# Side-chain preferences of a minibinder against a PaaI family thioesterase

A tyrosine stood out on the target surface examined here, an aromatic residue on a helix lying between a largely charged strand and a polar loop. The target was a bacterial thioesterase of the PaaI family, and the binder was a helical miniprotein of 86 residues.

Target sequence: MYMVMQLPAIHPFGETIGLRIDEQGPGRSICSLEVAPGVHHNPHQVAHGAVLYALADTGMGIALYPTLDKGESCTTIEIKITYFRPAPAGIIRCETALLNRGRTIANLDSRLYLGDKLIAQANGNFAILKPRGQVVAAP

Starting binder sequence: SISPESKAEMKMIRELTAKAMQGDDEAVSKLFAYPRASASFMLYFQSQANNIPEELFKHILKHLKKMDQSNKAVRFFIAFLEKELA

Co-folded model of the target and the binder:
């Protein structure tokens, strides 16, 4: 089957940077990434902030996905990420929780760790999109 | 570069996923043996749900119901497949 040769574990960008999905459930997820200097470092020899953003964005999407009704989709509106500590090496673990699942907007929280140390935190808003051509009037 | 272990694991999960999508029960069992493999498979399956034949949904569901129900990923995916088949 030709699809086999083009099946990333999550998406092409995540596969390229070595993003792993450790756990998925409704409203929660755990993702991780092993820092590889030649791939992930910024000029100061620590993981680029964009790498942590990718973990948070991906983790939020996959935590939200199981809560969607049939035919719904979701997309990122915004993510605010705050970086607390550098990540020069090791495994970055991103733990995500759905804080609120509204009808059209969901809010999620991601906490990023090296071991026991919190290295970043993110909050995100995601749009929940209805299937095209199926407009349901609100009561 | 990305570690050889991570690359090997991603390749193995991709190969098992392809087999599972062809109805291979042992591939499903192997994918659900640990959380990273099952999460990757479930996410791929979810992303392709509209393109997957109903017979494959039923086939995988039947096998999952024979597996260890204490496995959270197994219970979650059974619920997902039942919701999609409803």
């Amino acid at each position: 089957m030709y699809m086999v040769m083009q099946l990333p574990a999550i998406h092409p960008f995540g596969e390229t940077i070595g993003l792993r999905i450790d756990e998925q459930g409704p409203g929660r997820s755990i993702c991780s990434l092993e820092v590889a200097p030649g791939v992930h470092h910024n000029p100061h020899q620590v993981a680029h902030g964009a790498v942590l953003y990718a973990l948070a964005d991906t983790g939020m999407g996959i935590a939200l996905y199981p809560t969607l009704d049939k035919g719904e989709s979701c997309t990122t509106i915004e993510i605010k990420i705050t970086y607390f500590r550098p990540a020069p090496a090791g495994i970055i673990r991103c733990e995500t929780a759905l804080l609120n699942r509204g009808r059209t907007i969901a809010n999620l929280d991601s906490r990023l760790y090296l071991g026991d140390k919190l290295i970043a935190q993110a909050n995100g808003n995601f749009a929940i999109l209805k299937p095209r051509g199926q407009v349901v009037a609100a009561p | 570069s990305i570690s050889p272990e991570s690359k090997a694991e991603m390749k193995m999960i991709r190969e098992l996923t392809a087999k599972a999508m062809q109805g291979d029960d042992e591939a499903v069992s192997k994918l659900f043996a640990y959380p990273r493999a099952s999460a990757s498979f479930m996410l791929y399956f979810q992303s392709q749900a509209n393109n997957i034949p109903e017979e494959l949904f039923k086939h995988i569901l039947k096998h999952l119901k024979k597996m260890d129900q204490s496995n959270k990923a197994v219970r979650f995916f059974i619920a997902f497949l039942e919701k999609e088949l409803a």

All structures were predicted, and all changes in binding came from a computational assessment of those structures, so nothing was measured. In the starting complex, binder helix 3 lay across that tyrosine, Y65, and the target strand running from R20 to G25. Helix 1 approached target E15, while helix 5 reached the target loop around K70. Each candidate carried one substitution and was compared with the current lead, the best design up to that point.

## Helix 3 and the flanking contacts

The first candidate, A39Q, replaced a helix 3 alanine that rested against target I21 and E23. It was notable for a predicted loss of binding, and the starting design remained the lead. The candidate could not be placed on the target with confidence, so its contacts were unknown. A plausible inference was that the helix passed too close to the strand to accommodate a long side chain.

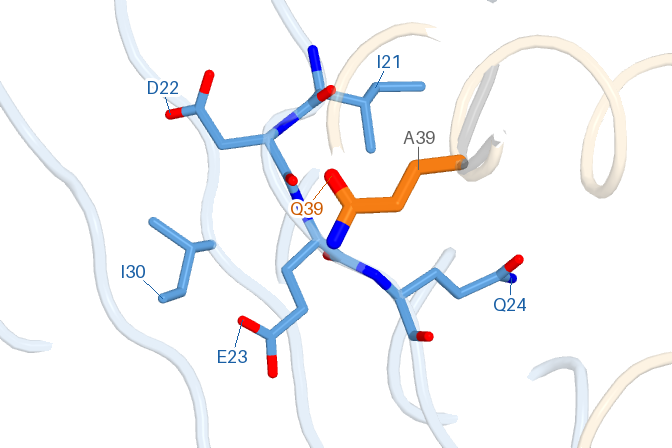
Binder substitution A39Q, overlaid on the earlier design's pose, with the old side chain in gray, the new one in orange and target I21, D22, E23 and Q24 in blue. Dashes in these pictures mark polar contacts in a single prediction; the discussion ignores those that don't recur across predictions.

Y44Q exchanged another helix 3 residue, a tyrosine in contact with target L7. As a variant of the current lead, it was predicted to be a weaker binder and was set aside. No reliable arrangement of the complex emerged. Glutamine probably could not replace the broad nonpolar face that an aromatic ring offers to a leucine.

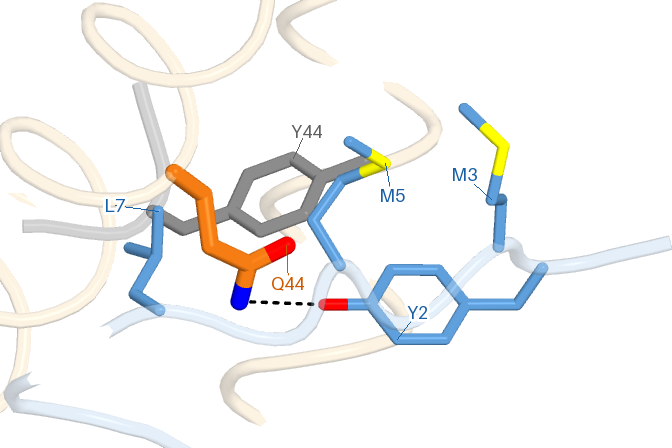
Binder substitution Y44Q beside target Y2, M3, M5 and L7.

In the binder's N-terminal loop, I2R altered an isoleucine that lay against target I17 and G18. The computed verdict was impaired binding, and isoleucine was kept. The position of this candidate on the target was uncertain, but a long, charged side chain seemed a poor match for a small nonpolar patch.

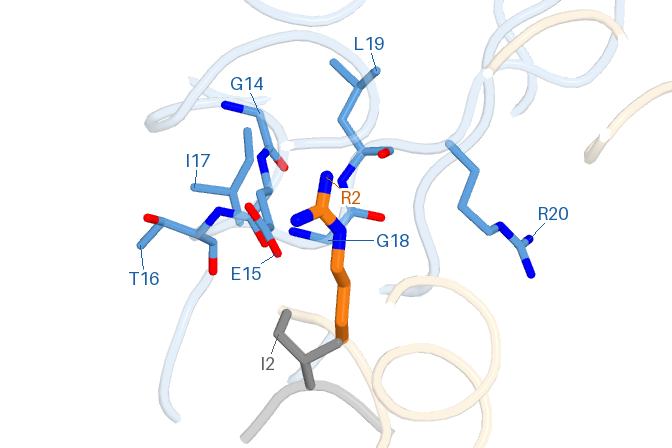
Binder substitution I2R, overlaid on the earlier design's pose, with the target segment from G14 to R20.

K83N shortened a helix 5 lysine that donated a hydrogen bond to the backbone of target L68. Versus the current lead, this candidate was expected to be the weaker binder, and it was not retained. The prediction gave no dependable geometry. Asparagine can also donate hydrogen bonds, so the difficulty may have been its shorter reach or its lack of charge.

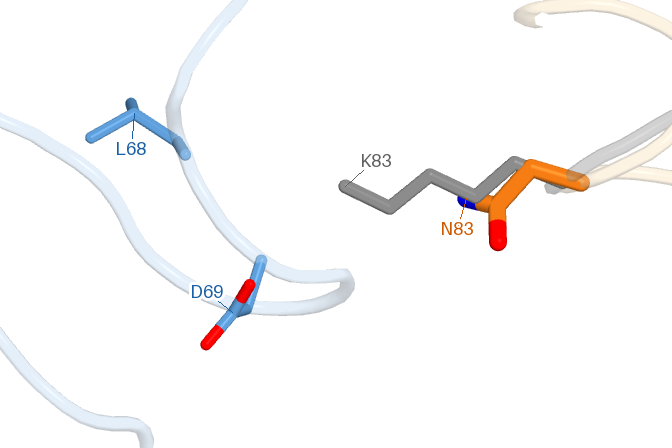
Binder substitution K83N near target L68 and D69.

## Helices 1 and 5

On helix 1, M10Q replaced a methionine that leaned on target E15. The substitution was of interest because it left predicted binding about where it had been, and the lead did not change. Glutamine preserved the contact with E15 and added a hydrogen bond to its backbone. That bond may only have repaid the cost of removing the amide from water.

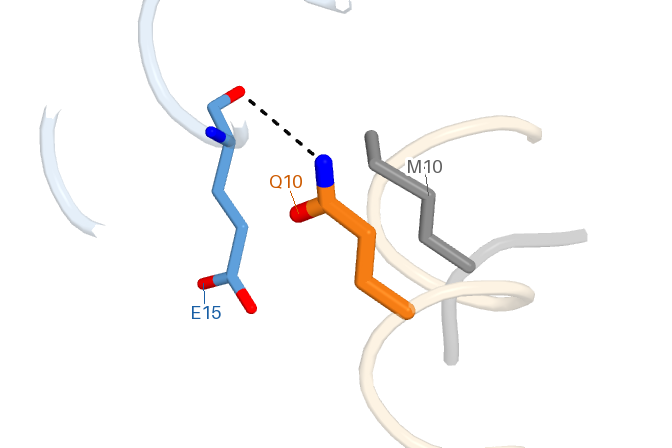
Binder substitution M10Q with target E15.

E84M changed a helix 5 glutamate that was linked to target K70 by a backbone hydrogen bond. The resulting variant was modelled as a stronger binder and became the current lead. In place of that bond, the methionine lay against target D69 and K70. Charged residues have nonpolar carbons too, especially along the stem of a lysine, and a flexible methionine probably covered these well. Removing a negative charge near D69 may also have helped.

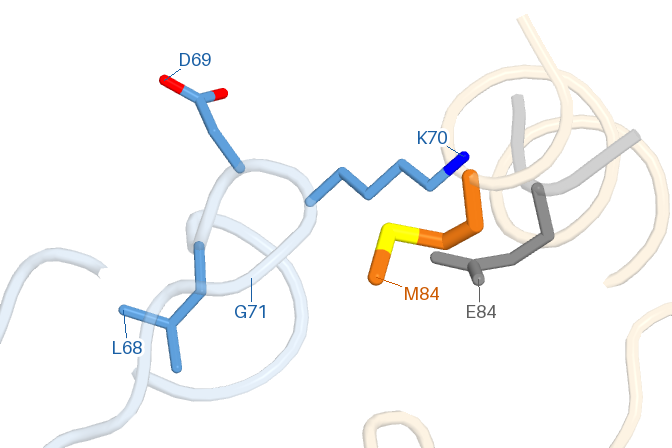
Binder substitution E84M alongside target L68, D69, K70 and G71.

M10H returned to the helix 1 methionine, which in the new lead touched target E15 and G18. The predicted verdict was an improved binder, and H10 was carried forward with M84. Histidine kept both contacts and formed a hydrogen bond to the backbone of target L19. Since glutamine had also made a backbone bond without a predicted gain, polarity alone was an unlikely explanation. The different partner or the rigid ring may have mattered, although the two substitutions were made in different leads.

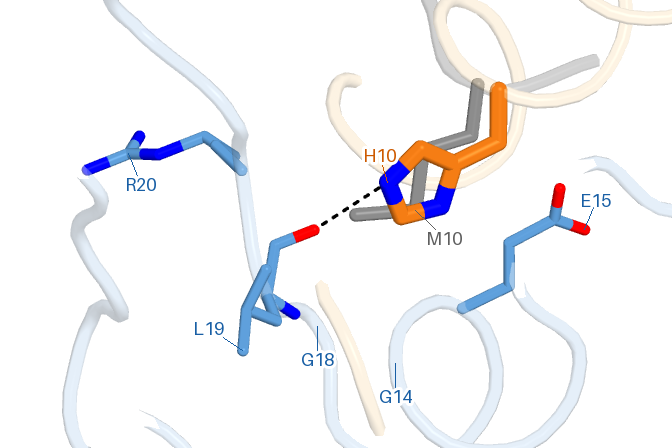
Binder substitution M10H among target G14, E15, G18, L19 and R20.

## The polar contacts of helix 3

R36K replaced an arginine that formed a salt bridge with target D22 and lay against target R20 despite their like charges. Against the current lead, the candidate was predicted to be by far the weaker binder and was dropped. Its binding mode could not be established. Positive charge alone was apparently insufficient: the flat guanidinium group of arginine can stack on another arginine while bonding to a carboxylate, which lysine cannot readily imitate.

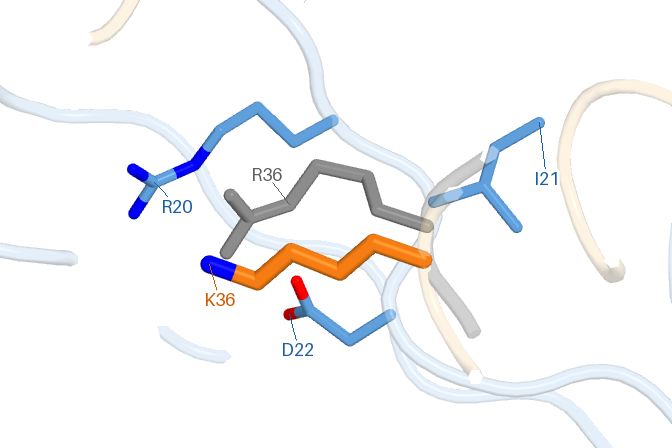
Binder substitution R36K facing target R20, I21 and D22.

Q46T altered a glutamine that hydrogen-bonded to target Q24 and rested on Y65. It merited attention because it severely impaired predicted binding, and glutamine stayed. Threonine made both of the same contacts, so these alone did not explain the result. However, the binder shifted on the target, and its M84 lost contact with target D69. The shorter side chain may have reached its partners only at the expense of the fit elsewhere.

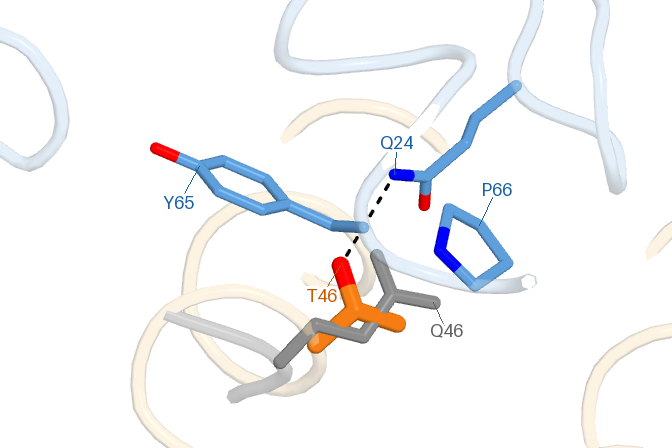
Binder substitution Q46T with target Q24, Y65 and P66.

Q46I placed isoleucine at the same position, where glutamine engaged target Q24 and Y65. As a variant of the current lead, it was computed to be a much weaker binder and was discarded. No trustworthy placement was obtained, though an isoleucine side chain could not have supplied the hydrogen bond. Both replacements were shorter than glutamine and branched near the backbone, suggesting that the position needed reach as well as a polar tip.

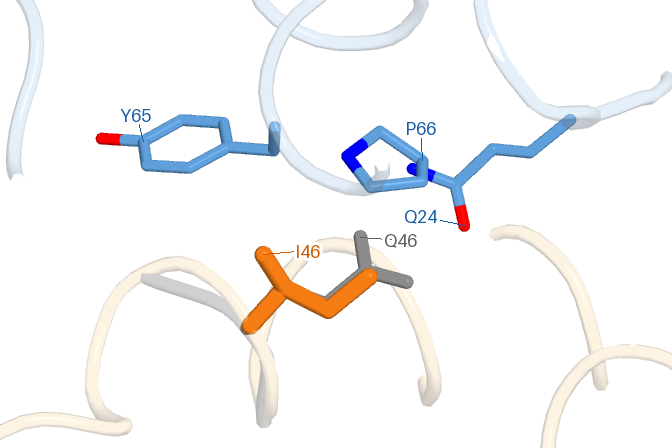
Binder substitution Q46I, overlaid on the earlier design's pose, near target Q24, Y65 and P66.

## Helix 4 and the N-terminal loop

E55M changed a helix 4 glutamate that had no consistent contact with the target. The computed verdict was an equivalent binder, leaving the lead as it was. Methionine likewise found no lasting partner, although elsewhere binder R14 gained a contact with target I10. Position 55 probably lay outside the working interface.

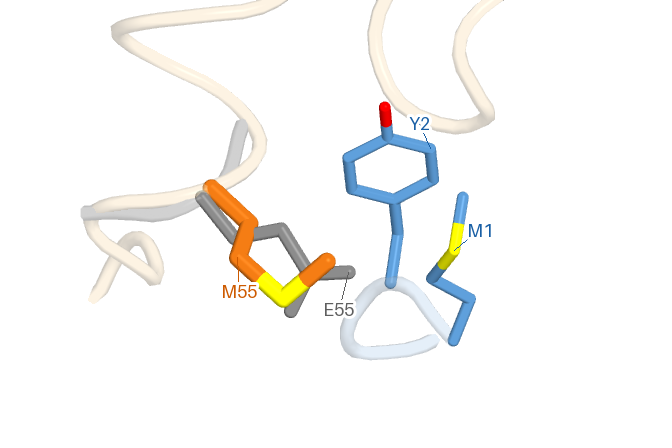
Binder substitution E55M shown with target M1 and Y2.

I2M revisited the N-terminal isoleucine, which in the current lead touched target I17, G18 and V39. Of the two designs, the variant was predicted to be the weaker binder, and it was not adopted. Methionine retained only the contact with G18. Together with the arginine result, this suggested that the compact, branched shape of isoleucine mattered, and that being nonpolar was not enough.

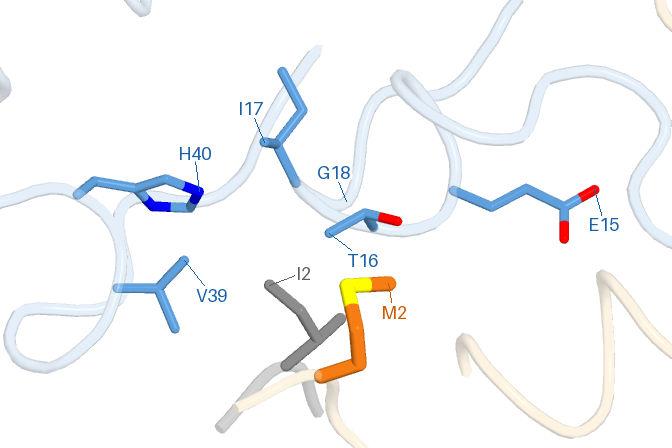
Binder substitution I2M near target I17, G18, V39 and H40.

## Surfaces along the target strand

L43F enlarged a helix 3 leucine that sat against target I21, I62 and Y65. The substitution was noteworthy for a large improvement in predicted binding, and it joined H10 and M84 in the current lead. Phenylalanine held the existing contacts and also reached target H11. Its ring probably filled the nonpolar space between the target's strand and helix more completely, while giving Y65 an aromatic neighbor.

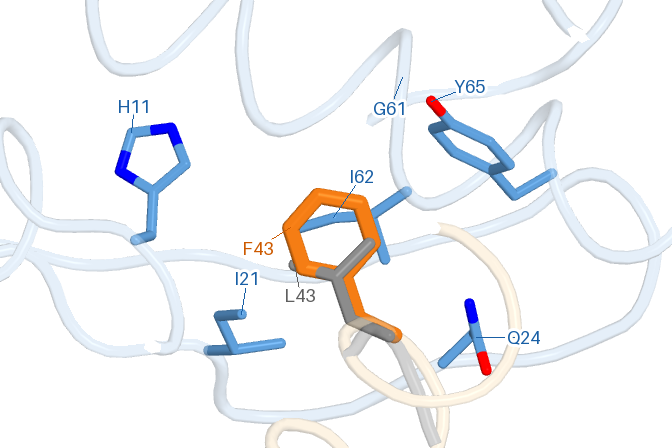
Binder substitution L43F among target H11, I21, I62 and Y65.

On helix 5, F76D put an aspartate in place of a phenylalanine that covered target Q24, G25, P26 and P66. This variant was modelled as about as effective a binder as the current lead, which kept its phenylalanine. The aspartate only grazed Q24, G25 and P26. The contacts did not explain why so much packing could be given up, though the position may have been peripheral enough to tolerate a charge.

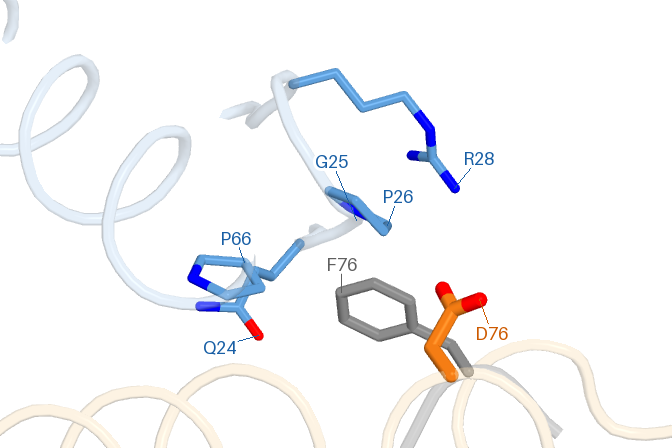
Binder substitution F76D beside target Q24, G25, P26 and P66.

S6V replaced a helix 1 serine that made only glancing contact with target G18. The predicted verdict was improved binding, and V6 entered the lead. Valine settled against target G18 and R20. Elsewhere, binder E9 gained a salt bridge with target R20, and binder R14 met target A9. The added nonpolar bulk may have closed a gap and seated helix 1 more snugly.

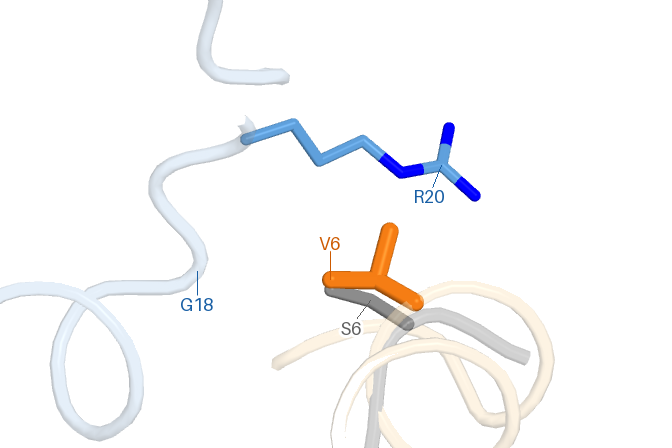
Binder substitution S6V with target G18 and R20.

A39K introduced lysine at the helix 3 alanine, which now rested against target E23. Versus the current lead, the candidate was expected to bind far more weakly and was rejected. The prediction did not settle on a credible complex. Although lysine could in principle pair with E23, both it and glutamine had fared poorly here, which pointed to a shortage of room.

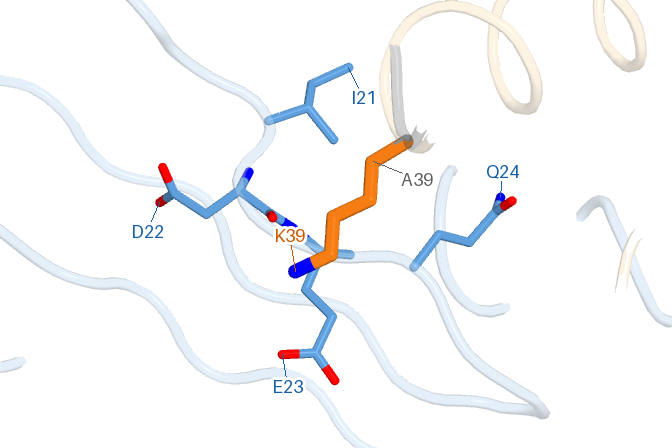
Binder substitution A39K, overlaid on the earlier design's pose, with target I21, D22, E23 and Q24.

## The assembled interface

The best design of the series combined S6V, M10H, L43F and E84M. It was predicted to bind far better than the starting design, and its interface was modelled with confidence.

Final binder sequence: SISPEVKAEHKMIRELTAKAMQGDDEAVSKLFAYPRASASFMFYFQSQANNIPEELFKHILKHLKKMDQSNKAVRFFIAFLEKMLA

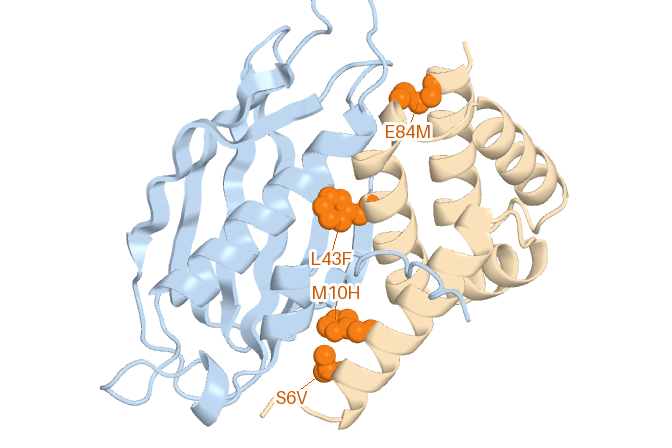
The whole final complex, with the target in pale blue, the binder in pale orange and the side chains that differ from the start as orange spheres.

The predictions favored an interface built around binder helix 3, where all the largest effects arose. They preferred phenylalanine at position 43 against target I21, I62 and Y65, arginine at 36 beside target R20 and D22, and glutamine at 46 spanning target Q24 and Y65. A small residue suited position 39, and tyrosine suited position 44, next to the target's nonpolar N-terminal residues.

On one flank, the predictions favored branched nonpolar side chains at binder positions 2 and 6, around target G18, and histidine at 10, within reach of the target's L19 backbone. On the other, they favored lysine at 83 to bond to the backbone of the target loop, and methionine at 84 to lie along target D69 and K70. Binder positions 55 and 76 each tolerated the one substitution tried. The changes to avoid, by these predictions, were long side chains at 39 or 2, short branched ones at 46, lysine in place of R36, and amides in place of Y44 or K83.